# Designing a nanobody against YtrA

A lone arginine on a helix stands out among the loops that form this site on YtrA, an HTH-type transcriptional repressor from Bacillota. Every structure and effect on binding described here comes from computation rather than experiment.

Target: MLDFSELSLNTSEPVYAQINEFIKRQIFLGKVKKGEPLPSRREMATLLKINPNTAQRAFRALEDAGLVLTPKNTVSILYFDEELLLDIQREMTADIVAEFVKKLKENKLSLDEVMGLLQQEWEKGAKE

Starting nanobody: QVQLQESGGGLVQAGGSLRLSCAASGSVSSNNVTTWYRQAPGKQREWVATMTNDDLKIYASSVEGRFTLSRDNAKNTVYLQMNSLKPEDTAVYYCNLIQGDVSYWGQGTQVTVSS

This is the structural model for those sequences.
Amino acid sequence: MLDFSELSLNTSEPVYAQINEFIKRQIFLGKVKKGEPLPSRREMATLLKINPNTAQRAFRALEDAGLVLTPKNTVSILYFDEELLLDIQREMTADIVAEFVKKLKENKLSLDEVMGLLQQEWEKGAKE
Amino acid sequence: QVQLQESGGGLVQAGGSLRLSCAASGSVSSNNVTTWYRQAPGKQREWVATMTNDDLKIYASSVEGRFTLSRDNAKNTVYLQMNSLKPEDTAVYYCNLIQGDVSYWGQGTQVTVSS
């Protein structure tokens, strides 16, 4: 189920963008599935301590991104096609890899060294 | 103020069928979303299916093709027809109804599928 208690809003980015990224990450991690309802706009505003108009903008951004649908006079439902799911997975994976590579280059590791270390660490944690 | 009562659970052999009911009473509006969840012992609650007020029906991949949602608006009741049941479907099934800003939950009905 979607749980906004894990989201800590910052002041440097637009609120609607932070909510959008949070939901994409929850989908990516498999913590929420297509078909699950979202909190109401009012409930989201209360949970995140934001203005109702800000919550409204966040829901509109989710609809524009193709992540939700909103049946007449009801809450929004997570509803996205397989192509969008694959795009989310690629985007989130690319962000992880980019940050990983940046940190490894700061430690002056070669690609060959990184590949070896990656294989070793992957096998240590069991495949989960 | 809405109260939900699940019913229709029980013991059934694998391959069998059950029909669960989620009956809503009180101040029920036609503008609601009804969702079925299930929870097996020692497992986290799992989403099963969602029915919107305009009859969009969405199912978890694990049950699609076997479970079917329907409703009777005169009785404020949503049904979950469960066919081709498997031991893996064994769980307490919960009905959730969201109306306005409020989420309502039933107490659950036990479904047990024996091999």

Numbering runs sequentially along each chain, not by an antibody scheme. Each round edits the reference, the best nanobody so far, and only improvements carry forward.

## Round 1

Problem: What does isoleucine 98 to phenylalanine do in CDR3?

Solution: It is expected to hurt. Ile98 rests against target Pro37 and Val75, while the ring trades Pro37 for Ser40 and Thr74. Binder Asn31 and Asn53 lose their contacts, suggesting that the added bulk disturbs neighbouring loops in this design.

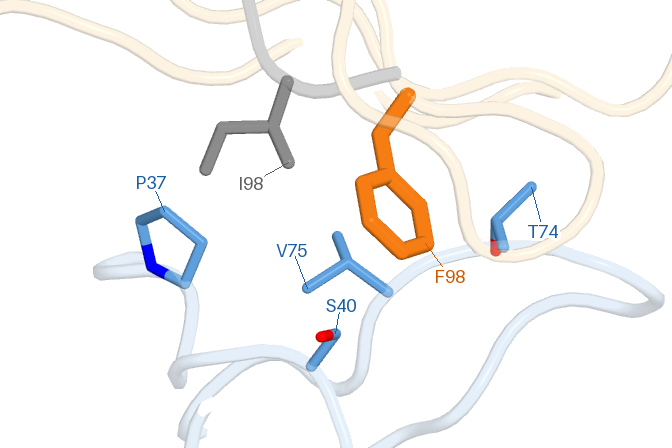
Isoleucine 98 (gray) to phenylalanine (orange), with target Pro37, Ser40, Thr74 and Val75 (blue). Only one of the repeated predictions is pictured each time, with dashes for its possible hydrogen bonds; a bond that most other predictions lack is treated as absent in the text.

## Round 2

Problem: How do valine 33 to aspartate, threonine 50 to serine and threonine 52 to aspartate fare together?

Solution: Predicted affinity is far lower. In the reference, CDR1's Val33 touches target Thr74, Val75 and Ile77. In CDR2, Thr50 hydrogen-bonds to the target's Gly35 backbone and Thr52 meets its Pro71. The variant cannot be placed reliably, perhaps because charges suit this largely nonpolar patch poorly.

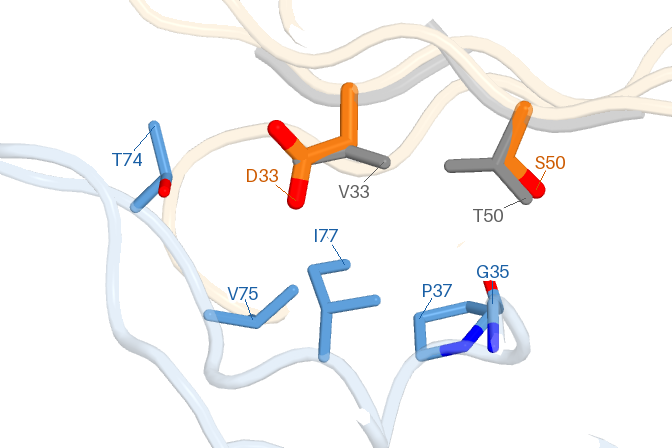
Valine 33 to aspartate and threonine 50 to serine, overlaid on the earlier pose near target Gly35, Val75 and Ile77.

## Round 3

Problem: What about threonine 50 to isoleucine alone?

Solution: This is expected to be a much weaker binder, and its placement is uncertain. Isoleucine has no hydroxyl, so losing the hydrogen bond to target Gly35 is a plausible cause.

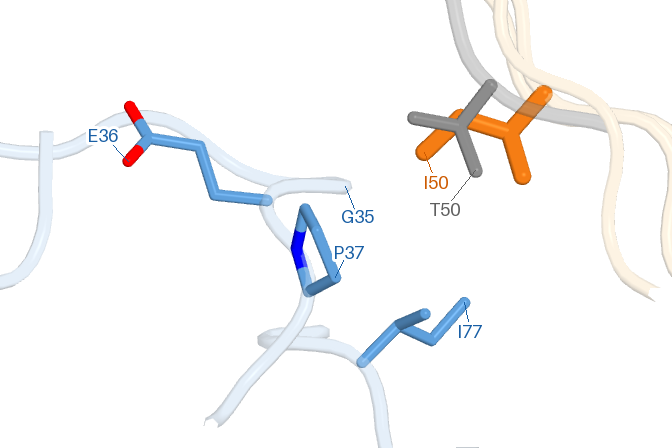
Threonine 50 to isoleucine, near target Gly35 and Ile77.

## Round 4

Problem: What follows from aspartate 101 to glutamine in CDR3?

Solution: The edit is predicted to destabilize the complex. Asp101 forms a salt bridge with target Arg42 and a hydrogen bond with target Ser40. Neutral glutamine touches both but makes neither bond, suggesting that the charge matters.

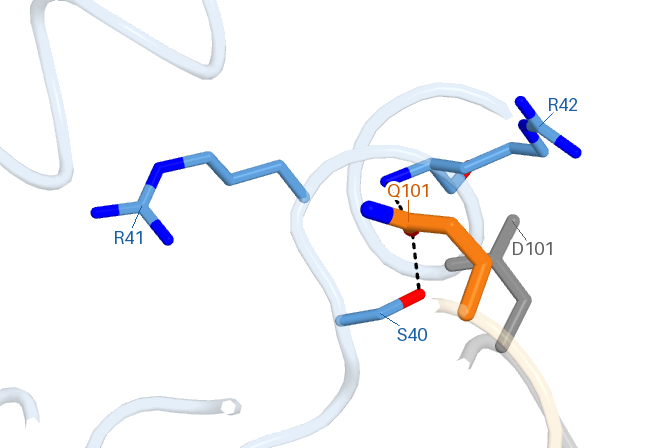
Aspartate 101 to glutamine, beside target Ser40 and Arg42.

## Round 5

Problem: What happens with asparagine 31 to leucine in CDR1, plus asparagine 53 to histidine and leucine 56 to tyrosine in CDR2?

Solution: Predicted affinity falls sharply. Beforehand, Asn31 touches target Asn73, Asn53 bonds to the target's Lys72 backbone, and Leu56 meets its Leu69. The bulkier variant yields no dependable pose, and no single edit can be blamed.

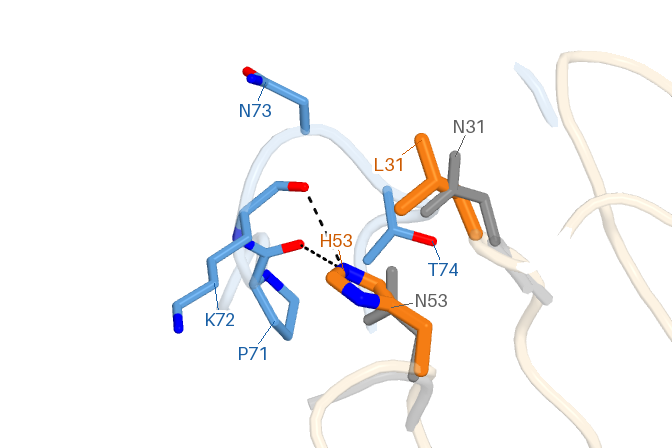
Asparagine 53 to histidine and asparagine 31 to leucine, along target Pro71 through Thr74.

## Round 6

Problem: What does isoleucine 98 to proline do?

Solution: It is expected to help, and this design becomes the reference. Proline keeps the contacts with target Pro37 and Val75, while binder Thr50 and Ile58 gain packing against target Gly35 and Lys34, respectively. Its compact ring may let this design seat more closely.

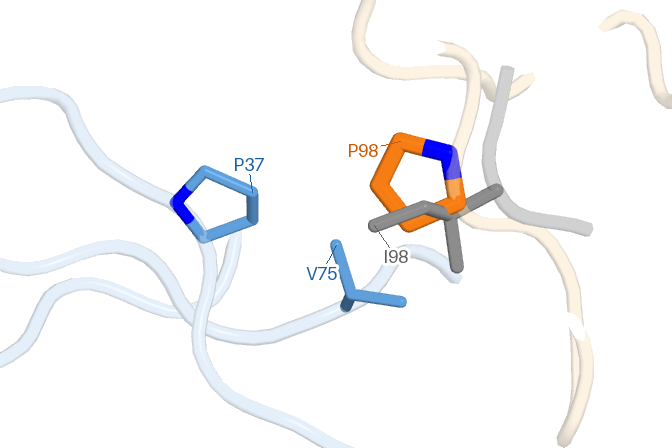
Isoleucine 98 to proline, with target Pro37 and Val75.

## Round 7

Problem: How does asparagine 53 to proline fare?

Solution: Predicted affinity is higher, so the edit stays. In the current reference, Asn53 only grazes target Pro71, Lys72 and Thr74. Proline settles against that Pro71, a nonpolar pairing that may outweigh binder Asn31 losing touch with target Asn73.

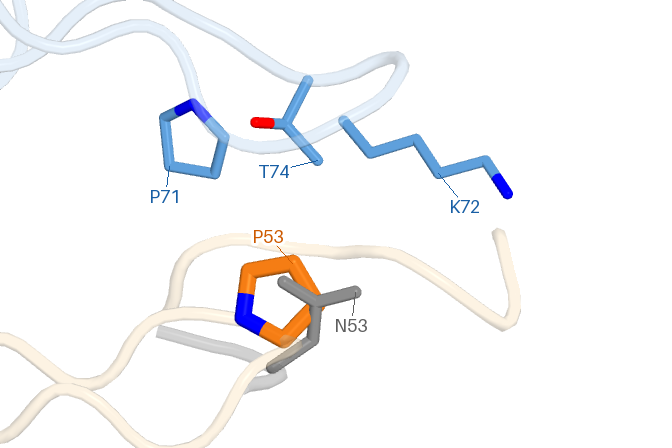
Asparagine 53 to proline, near target Pro71, Lys72 and Thr74.

## Round 8

Problem: What comes of aspartate 55 to glycine and isoleucine 58 to phenylalanine in CDR2, with proline 98 to phenylalanine?

Solution: Predicted affinity hardly moves. Position 55 makes no lasting contact, Phe58 keeps target Lys34, Gly35 and Tyr79, and Phe98 swaps partners as in round 1. Elsewhere, gains and losses may cancel: binder Glu64 gains a salt bridge to target Lys33, while binder Trp47 loses that lysine.

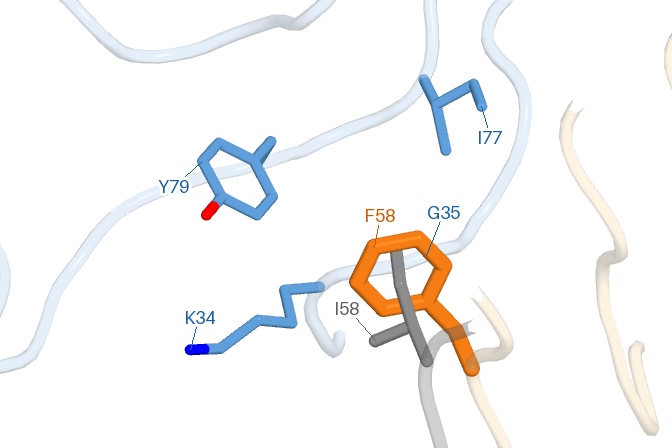
Isoleucine 58 to phenylalanine, with target Lys34, Gly35, Ile77 and Tyr79.

## Round 9

Problem: What if threonine 34 to valine and threonine 35 to isoleucine, in CDR1, accompany proline 98 to phenylalanine?

Solution: The set is expected to hurt badly. Ile35 presses on target Pro37, which threonine only brushed, position 34 stays uninvolved, and Phe98 keeps proline's partners. Binder Asp101 loses contacts with target Ser40 and Arg42, which may contribute, but the responsible edit is unclear.

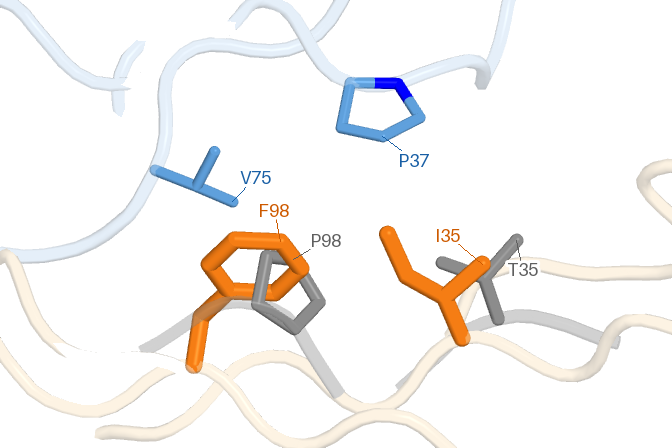
Proline 98 to phenylalanine and threonine 35 to isoleucine, with target Pro37 and Val75.

## Round 10

Problem: How do serine 30 to isoleucine, threonine 35 to isoleucine and isoleucine 58 to phenylalanine combine?

Solution: They are predicted to stabilize the complex, and all three enter the reference. The pose shifts, with Ile35 against target Pro37 and Phe58 adding target Ile77, although binder Tyr37 loses target Met1 and Glu36. CDR1 position 30 has no consistent partner either way. Broader nonpolar packing may explain the gain, but no edit is isolated.

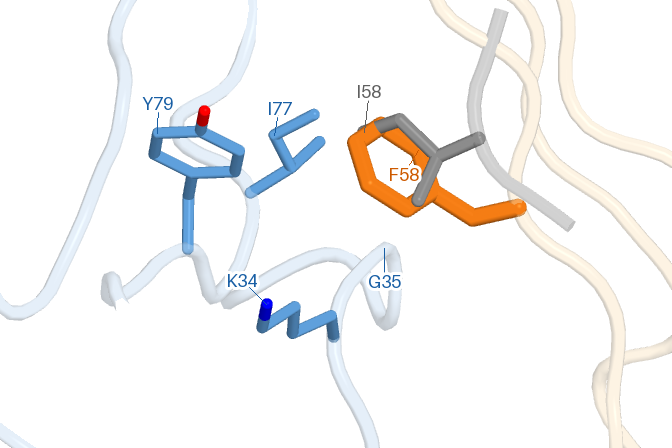
Isoleucine 58 to phenylalanine, among target Lys34, Gly35, Ile77 and Tyr79.

## Round 11

Problem: What do proline 53 to asparagine, phenylalanine 58 to isoleucine and proline 98 to isoleucine do together?

Solution: Restoring these starting residues is expected to give a weaker binder. The pose moves again. Asn53 regains its bond to target Lys72 but leaves Pro71, Ile58 misses target Ile77, and Ile98 lacks the backbone hydrogen bond that Pro98 now makes to target Thr74. These losses may share the blame.

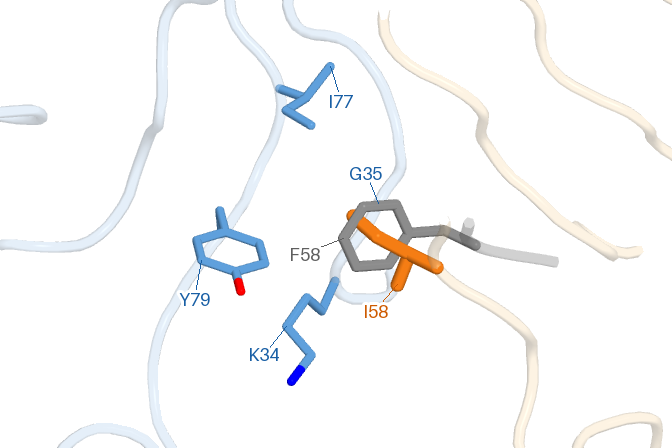
Phenylalanine 58 to isoleucine, beside target Lys34, Gly35, Ile77 and Tyr79.

## Round 12

Problem: What does proline 98 to phenylalanine do alone?

Solution: Predicted affinity is about the same. Contact with target Val75 survives, while the bond to target Thr74 disappears. A new backbone hydrogen bond from binder Asn31 to target Lys72 may compensate.

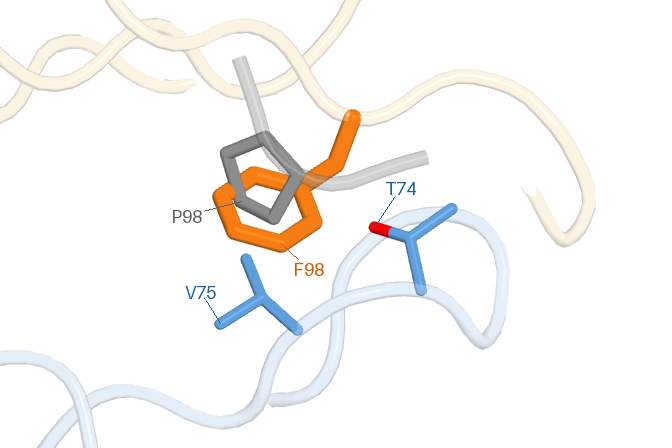
Proline 98 to phenylalanine, with target Thr74 and Val75.

## Round 13

Problem: And proline 98 to valine?

Solution: It is expected neither to help nor to hurt. Valine replaces the bond to target Thr74 with packing and still covers target Val75. This reference appears to accept several nonpolar shapes here.

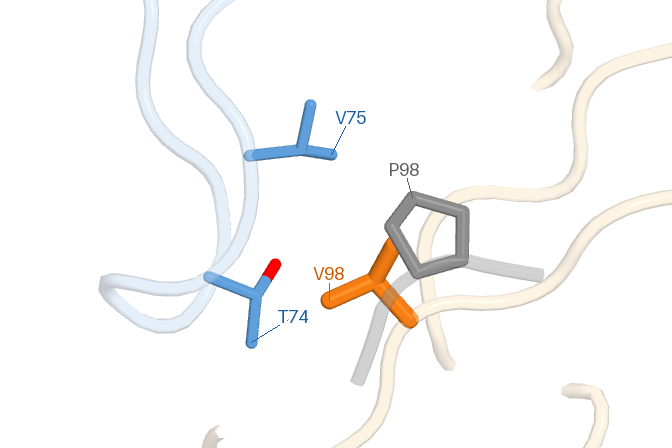
Proline 98 to valine, with target Thr74 and Val75.

## Round 14

Problem: How does aspartate 101 to glutamate fare?

Solution: Little change in binding is predicted. The longer acid only skims target Arg42, losing the salt bridge. Unlike glutamine in round 4, it keeps the charge, so a looser attraction may suffice.

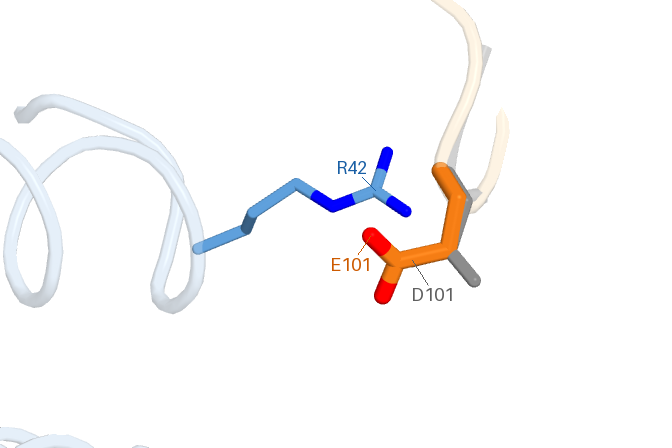
Aspartate 101 to glutamate, near target Arg42.

## Round 15

Problem: What follows from glycine 100 to leucine in CDR3?

Solution: Predicted affinity holds level. Glycine's backbone hydrogen bond with target Asn73 gives way to packing against target Asn73 and Thr74, apparently an even trade.

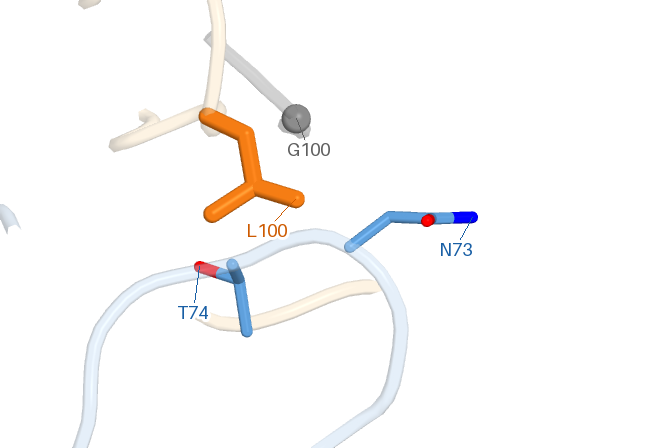
Glycine 100 to leucine, beside target Asn73 and Thr74.

## Round 16

Problem: What about serine 29 to aspartate, proline 98 to phenylalanine and valine 102 to threonine?

Solution: The complex is predicted to be about as stable. Positions 29 in CDR1 and 102 in CDR3 have no persistent target contact before or after, and Phe98 behaves as in round 12.

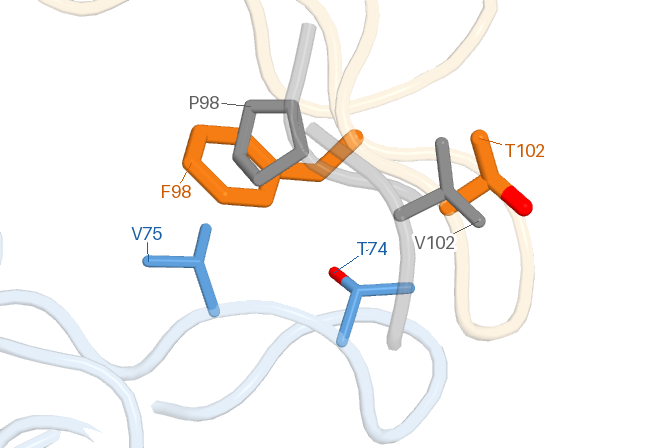
Proline 98 to phenylalanine and valine 102 to threonine, with target Thr74 and Val75.

## Round 17

Problem: What does asparagine 32 to glutamine do in CDR1?

Solution: Expected binding is essentially unchanged. Asn32 hydrogen-bonds to target Thr74, which glutamine scarcely contacts, so that bond seems dispensable.

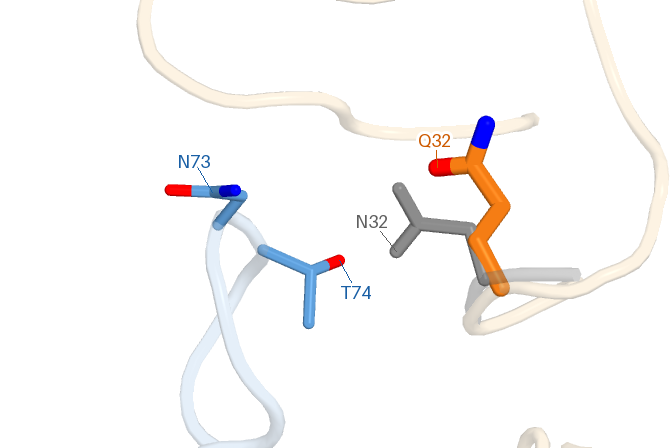
Asparagine 32 to glutamine, near target Asn73 and Thr74.

## What this target wants

The best design comes from round 10. It carries Ile30, Ile35, Pro53, Phe58 and Pro98, and is expected to be a much stronger binder than the start, with a confidently modelled interface.

Final nanobody: QVQLQESGGGLVQAGGSLRLSCAASGSVSINNVTIWYRQAPGKQREWVATMTPDDLKFYASSVEGRFTLSRDNAKNTVYLQMNSLKPEDTAVYYCNLPQGDVSYWGQGTQVTVSS

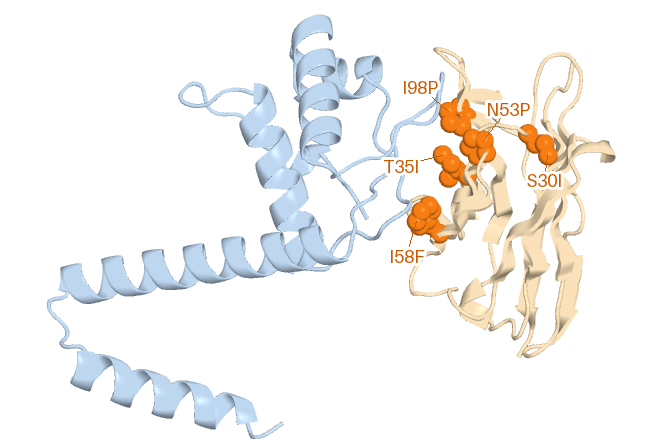
The final complex, with the target pale blue, the binder pale orange and side chains that differ from the start as orange spheres.

The predictions favor nonpolar side chains spread across the target's loops: binder Val33 and Pro53 on target Pro71, binder Ile35 and Trp47 on target Pro37, and binder Phe58 on target Ile77 and Tyr79. Binder position 98 covers target Val75, where proline improves on isoleucine, and valine or phenylalanine does about as well in the final setting.

They also favor two polar features on the binder: Thr50, bonded to the target's Gly35 backbone, and an acid at position 101 near its Arg42. Binder positions 32 and 100 appear more forgiving. The predictions argue against isoleucine at 50 and neutral glutamine at 101 and, less certainly because the edits come in groups, against acids at 33 and 52 or combined bulk at 31, 53 and 56.